# Antibody side chains at the DsrB interface

The target was protein DsrB from *Sodalis glossinidius*: MKLHNRVTVKTDGGPRREGTILAVEEFSEGVMYLVSLDDYPTGIWFFNELSSPDGIFVEPVVGETQAK

The starting antibody Fv, with its heavy chain (HC) and light chain (LC) each numbered sequentially, was: VH: EVQLLESGGGLVQPGGSLRLSCAASGFKFSRYGMSWVRQAPGKGLEWVSSIIHPKGRTYYADSVKGRFTISRDNSKNTLYLQMNSLRAEDTAVYYCARNSRERGAYTFGMDVWGQGTTVTVSS VL: QAVLTQPASLSASPGASASLTCTLRSGISVGNNDIYWYQQKPGSPPQYLLRYYSDSIKQQGSGVPSRFSGSKDASANAGILLISGLQSEDEADYYCMIVLDNRSVFGGGTKLTVL

Structure prediction before any mutation:
Amino acid sequence: MKLHNRVTVKTDGGPRREGTILAVEEFSEGVMYLVSLDDYPTGIWFFNELSSPDGIFVEPVVGETQAK
Amino acid sequence: EVQLLESGGGLVQPGGSLRLSCAASGFKFSRYGMSWVRQAPGKGLEWVSSIIHPKGRTYYADSVKGRFTISRDNSKNTLYLQMNSLRAEDTAVYYCARNSRERGAYTFGMDVWGQGTTVTVSS
Amino acid sequence: QAVLTQPASLSASPGASASLTCTLRSGISVGNNDIYWYQQKPGSPPQYLLRYYSDSIKQQGSGVPSRFSGSKDASANAGILLISGLQSEDEADYYCMIVLDNRSVFGGGTKLTVL
């Protein structure tokens, strides 16, 4: 996933929220995404942890092309 | 369990410098953002600075920008605040706080606080 | 213009409820902001109570009793902290906070007295 991609973000028990990637930062443990959510546009950082299946919070909207 | 302990406060003259430290224990320090919040005698809370990401995006209140520098040493589980060009209005109790996380999100909520260290700037 | 306005003091009886307000400045919508609440007792550091954005997006602080809850009054552009079943240990200063452009902003605080 890369800058300006449309994504969905895992929530705490509600439906997934849609948003747009504003920034990407890569770490050895995973990738951080700054996401502007449609209902929370100020932006919030999420961390997709590579070593944990339950640690993937940001996913592409269906039909979006993922960056490698 | 989860604990934060500030140190390095003291009496300093205007224009002087001081370095605050915050020792963290009981959690994976590198996985959390951290903040400094101050409280002048008899006054409310004033946010000073935050370091939100593992590799350190930093944010400052306008009142301290250019004079204060937040930093962290993840190998020592320690947060720092370097305070330069101190002024009388910097006199306060300085609290170290851990920023909250919610299911992978780094947020600015402050869910754990230290006991504070007192800085007095007086001639 | 203060970003957040809280009444300086509030009194309520034991067993009653207290409703603490946090009014956002004109031009900043309460609907678009998480409202964070903190309690501070004399001589002690603040403690995190809760965060409220909506009924489906909220968080209770660890160990914070369910009698503390958050809400919003959109017509008043205010966050609300409700404390039901008031106890003497609830006597404290209460601060609200929001985040603007990655900067945290506290309200001036409300001193709650339980008589």

All structures and binding effects here were predicted by a model, so experiments might show something different.

## The heavy-chain loops

Step 1 made the swap HC R103G in CDR-H3. The arginine had no assignable partners, because the starting antibody had no reliable placement on DsrB. Computed binding went up greatly, and this variant became the working design. The backbone of HC G103 now hydrogen-bonded to target D12. Glycine may have removed an obstructing side chain or allowed a bend that arginine disfavors.

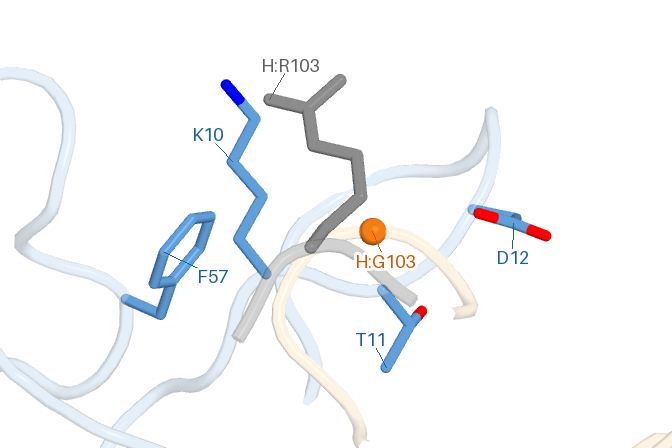
HC R103G, with the old residue in gray, the new one in orange, and target K10, T11, D12 and F57 in blue. Dashes in these pictures mark polar contacts in a single prediction; the text counts only contacts that most of the models share.

Step 2 tried HC Y106I in the same loop. The tyrosine lay against target F46 and F47 and paired backbone to backbone with target W45. The variant was probably a poorer predicted binder and was set aside. Isoleucine kept the backbone bond but traded the aromatic neighbors for target M32, while HC R57 lost a salt bridge to target E25. A short, branched side chain may cover this aromatic patch less well.

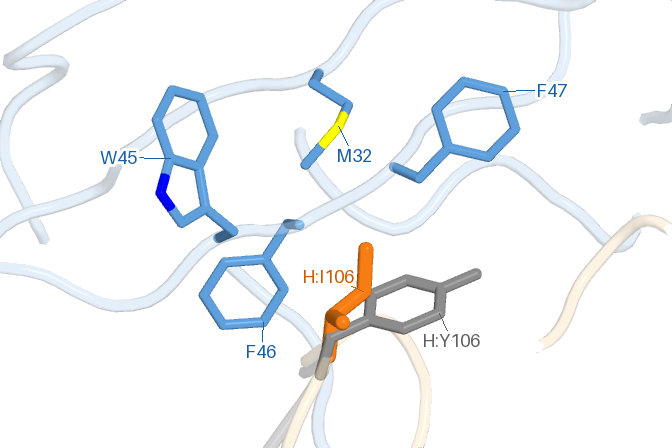
HC Y106I beside target M32, W45, F46 and F47.

Step 3 combined HC H53I/E102T. In CDR-H2, H53 only grazed target M32 and F47; in CDR-H3, E102 sat near the similarly negative target D12. The pair underperformed in silico and was dropped. HC I53 rested on target F47 and HC T102 on target D12, but HC A105 left target I44 and LC S56 lost its backbone bond to target R17. Those losses may have outweighed any relief of repulsion, though neither swap could be blamed alone.

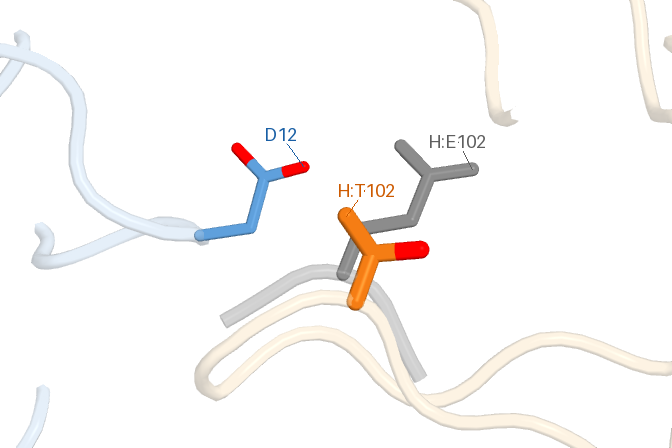
HC E102T next to target D12.

Step 4, HC Y106F, removed the hydroxyl from the ring lying on target F46 and F47. Computed binding probably went down, so tyrosine stayed. Phenylalanine retained those partners and the backbone bond, and added packing against target M32 and W45, while CDR-H2 contacts shifted. The local contacts did not explain a decline.

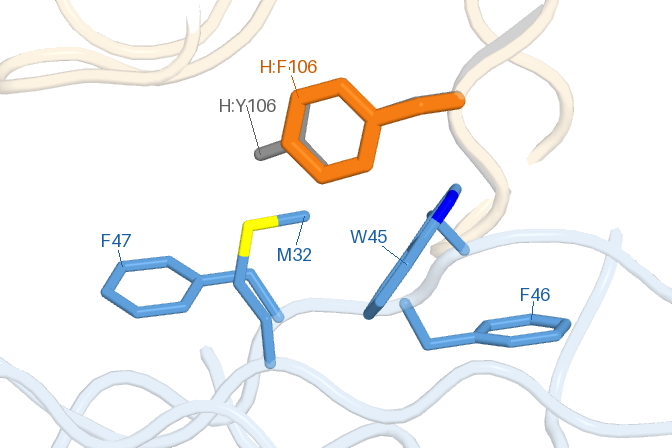
HC Y106F among target M32, W45, F46 and F47.

## Around target R17 and D12

Step 5 introduced LC S56W in CDR-L2, where serine hydrogen-bonded to target D39 and, through its backbone, to target R17. This variant was predicted to bind worse and was not kept. Tryptophan made neither bond and only brushed those residues, although CDR-H2 gained some packing. Its large ring may have been hard to accommodate at this polar site.

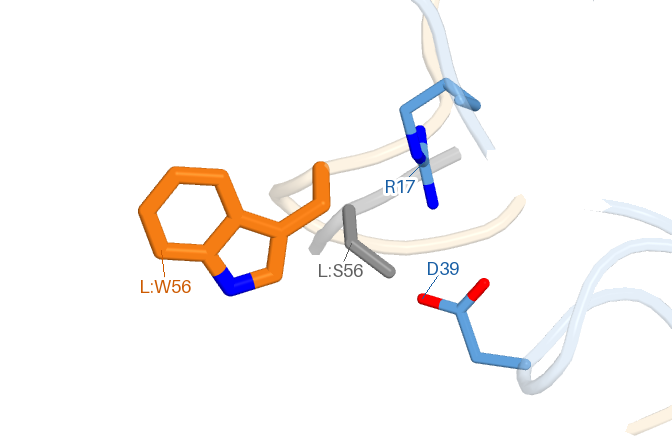
LC S56W with target R17 and D39.

Step 6 made HC E102I/G104Q in CDR-H3. The glutamate lay near target D12, and the glycine shared a backbone hydrogen bond with target K10. The modelled interface deteriorated severely, and both swaps were discarded. The antibody could no longer be placed reliably, leaving no new contacts to examine. Glutamine may have disrupted a turn that needed glycine, but its effect could not be separated from that of isoleucine.

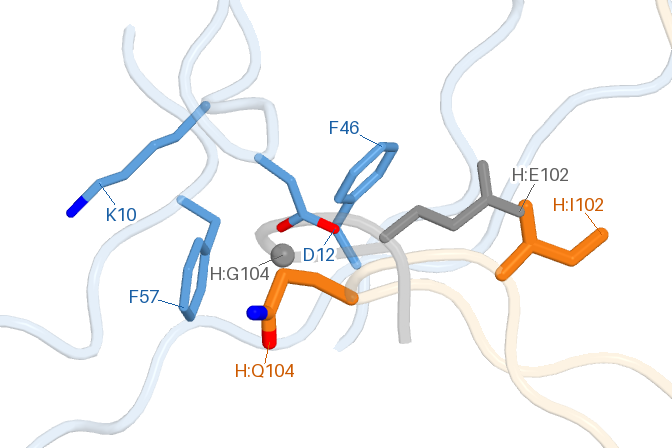
HC E102I/G104Q with target K10, D12, F46 and F57.

Step 7 tested LC S56N, replacing the serine bonded to target R17 and D39 with a somewhat larger polar residue. Computed binding held about level, and the working design was unchanged. Asparagine preserved the backbone bond to target R17 but lost the bond to target D39. That bond perhaps contributed little, or added packing by HC Y106 compensated.

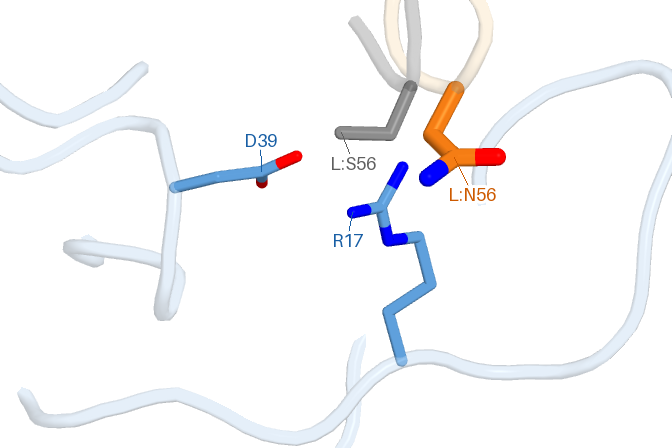
LC S56N near target R17 and D39.

Step 8 paired HC K28R/E102D. The lysine, in CDR-H1, had no lasting partner, and the glutamate still faced target D12. This combination outperformed the working design in silico, and both swaps were carried forward. HC R28 formed a salt bridge with target E49. HC D102 touched target T11 and hydrogen-bonded to the backbone of target D12, although the like charges remained close. Arginine's broad charged group and aspartate's shorter reach may each have suited their partners, but their contributions were not separated.

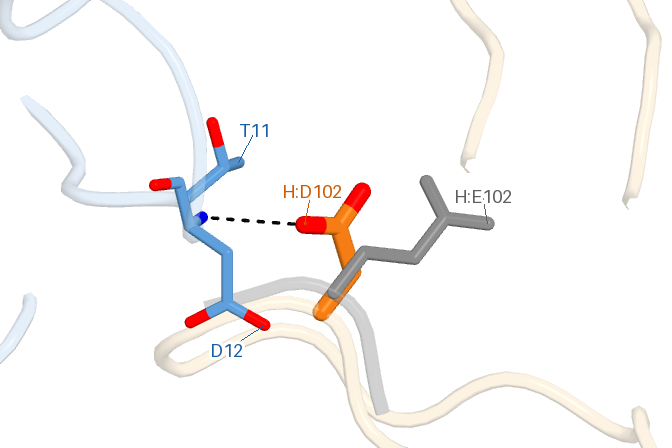
HC E102D alongside target T11 and D12.

## CDR-H2 and CDR-L2

Step 9 made HC K55R in CDR-H2, where lysine leaned on target F27. Predicted binding was about the same, and lysine was retained. Arginine formed a salt bridge with target E29, but packing was lost elsewhere, including that of HC P54 on target F47. The gains and losses may have cancelled; salt bridges also carry the cost of stripping water from charged groups.

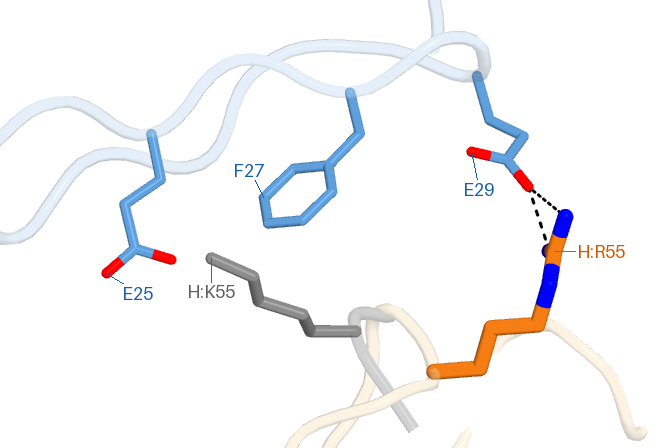
HC K55R with target E25, F27 and E29.

Step 10, LC S56A, took the hydroxyl off the serine that bonded to target R17 and D39. The variant performed on a par with the working design in silico and was not adopted. Like asparagine, alanine kept the backbone bond to target R17 and gave up target D39. Together, the swaps here suggested that the D39 bond was dispensable and that tryptophan's difficulty was its bulk.

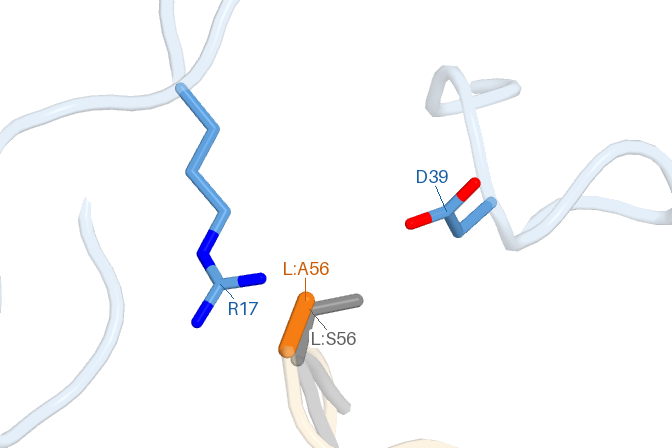
LC S56A beside target R17 and D39.

Step 11 changed the neighboring residue with LC I57R. Isoleucine had rested against target D39 and Y40. Computed binding hardly moved, so the swap was left behind. Arginine still touched target D39 but left Y40 and brought its positive charge near target R17. New contacts elsewhere, including those between HC R31 and target D54, may have offset that repulsion.

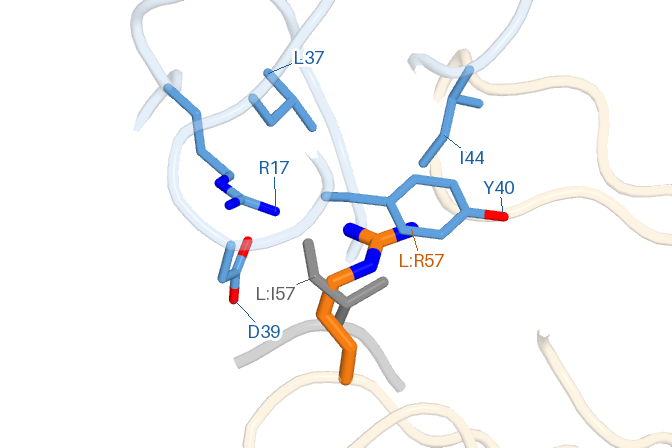
LC I57R amid target R17, L37, D39, Y40 and I44.

## The target surface from Y40 to F47

Step 12 introduced HC A105M/Y106F in CDR-H3. Alanine touched target F46, while tyrosine lay on target M32 and F47 and bonded to the backbone of target W45. The result was a far poorer predicted binder and was rejected. Methionine reached target I44 as well as F46, and phenylalanine kept tyrosine's contacts, but LC D34 lost its packing on target Y40. These changes hardly explained so large a drop. Crowding by methionine may have added to a cost from phenylalanine, though HC A105M was never tried alone.

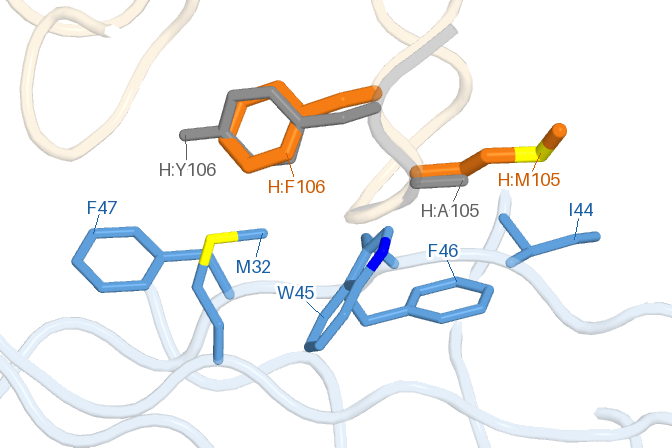
HC A105M/Y106F against target M32, I44, W45, F46 and F47.

Step 13 combined HC P54L/LC D34L. The CDR-H2 proline sat against target F47, and the CDR-L1 aspartate both touched and hydrogen-bonded to target Y40. There was little change in computed binding, and neither swap was kept. HC L54 only skimmed target E29, while LC L34 stayed against target Y40 without the hydrogen bond. The LC S56 bond to target R17 also disappeared. Fresh CDR-H2 packing on target W45 and F47 may have made up for these losses.

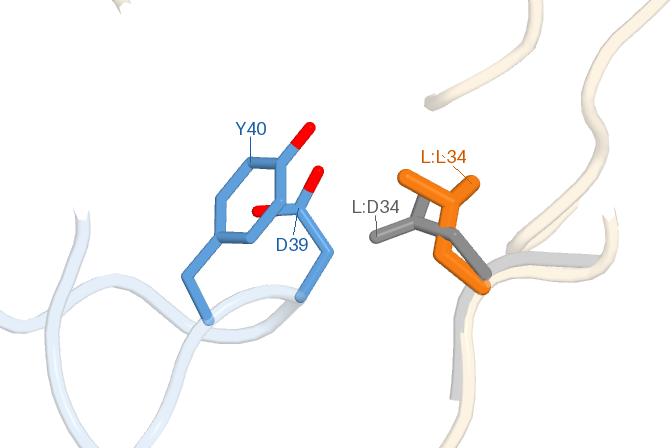
LC D34L near target D39 and Y40, with the old binder superimposed on the new pose.

Step 14 made LC I57F, replacing the CDR-L2 isoleucine that contacted target D39 and Y40. The modelled interface improved greatly, and the variant became the working design. Phenylalanine nestled against target R17, L37, Y40 and I44, and HC A105 regained target I44, although LC S56 lost its bond to target D39. A broad, flat ring probably filled this largely hydrophobic patch better than either isoleucine or charged arginine had.

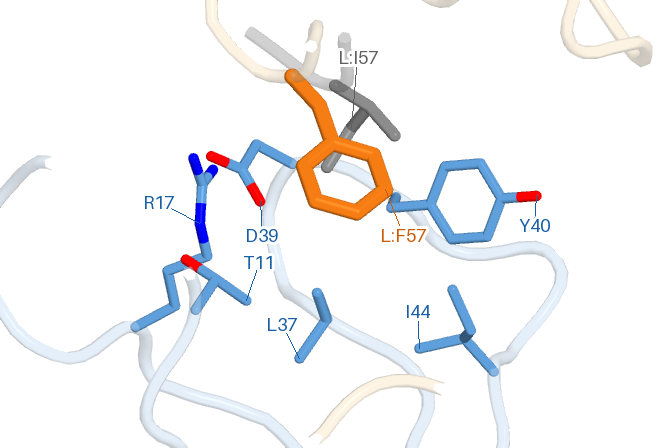
LC I57F among target T11, R17, L37, D39, Y40 and I44.

Step 15 tried HC Y106F in this new background, where tyrosine contacted target M32, F46 and F47 and paired with the backbone of target W45. Computed binding went down, and tyrosine remained. Phenylalanine kept the backbone bond but lost target F46, and LC S56 lost its bond to target R17. Every replacement tried here lacked the hydroxyl, which may have helped orient the ring or interacted with water, though no hydrogen bond from it to DsrB was seen.

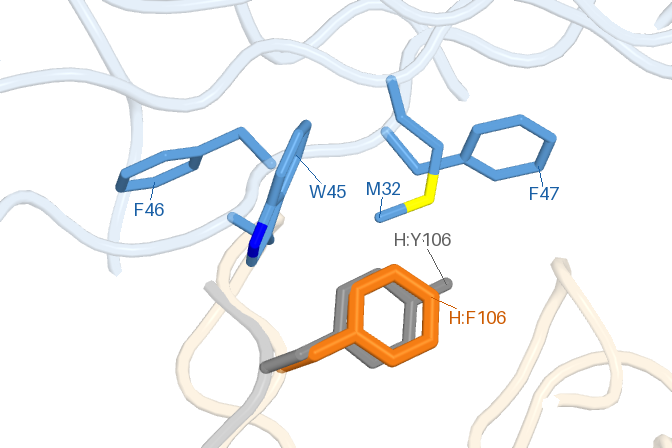
HC Y106F with target M32, W45, F46 and F47.

## The whole interface

The best design overall came from step 14 and carried HC K28R/E102D/R103G and LC I57F. It had a confidently modelled interface and was predicted to bind far better than the start.

Its sequence was: VH: EVQLLESGGGLVQPGGSLRLSCAASGFRFSRYGMSWVRQAPGKGLEWVSSIIHPKGRTYYADSVKGRFTISRDNSKNTLYLQMNSLRAEDTAVYYCARNSRDGGAYTFGMDVWGQGTTVTVSS VL: QAVLTQPASLSASPGASASLTCTLRSGISVGNNDIYWYQQKPGSPPQYLLRYYSDSFKQQGSGVPSRFSGSKDASANAGILLISGLQSEDEADYYCMIVLDNRSVFGGGTKLTVL

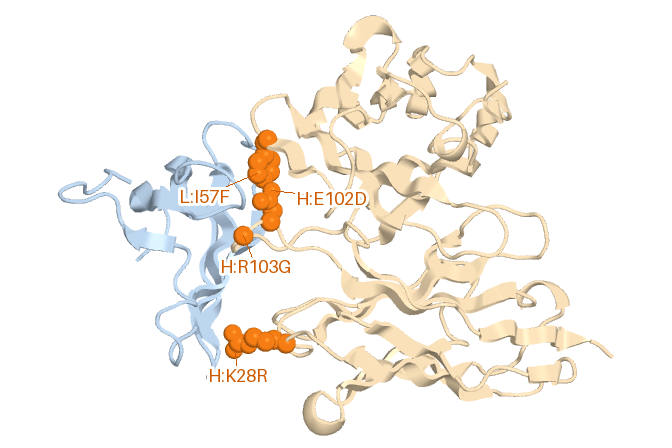
The whole final complex, with DsrB in pale blue, the antibody in pale orange, and side chains that differ from the start as orange spheres.

The predictions favored a CDR-H3 whose backbone could approach DsrB closely. Glycines at HC 103 and 104 bonded to target D12 and K10, respectively, and a small alanine at HC 105 met target I44 and F46. Tyrosine was preferred at HC 106, covering target M32, F46 and F47 while pairing with the backbone of W45. On the light chain, they favored an aromatic ring at LC 57 against target R17, L37, Y40 and I44, beside a small or modest side chain at LC 56.

Arginine at HC 28 and aspartate at HC 102 were favored as a pair, the former joining HC R31 in salt bridging to target E49 and the latter bonding to the backbone of target D12. The predictions argued against arginine at HC 103, tryptophan at LC 56, and isoleucine or phenylalanine at HC 106. They also disfavored HC H53I/E102T and, strongly, the paired swaps that put larger residues at HC 104 or 105.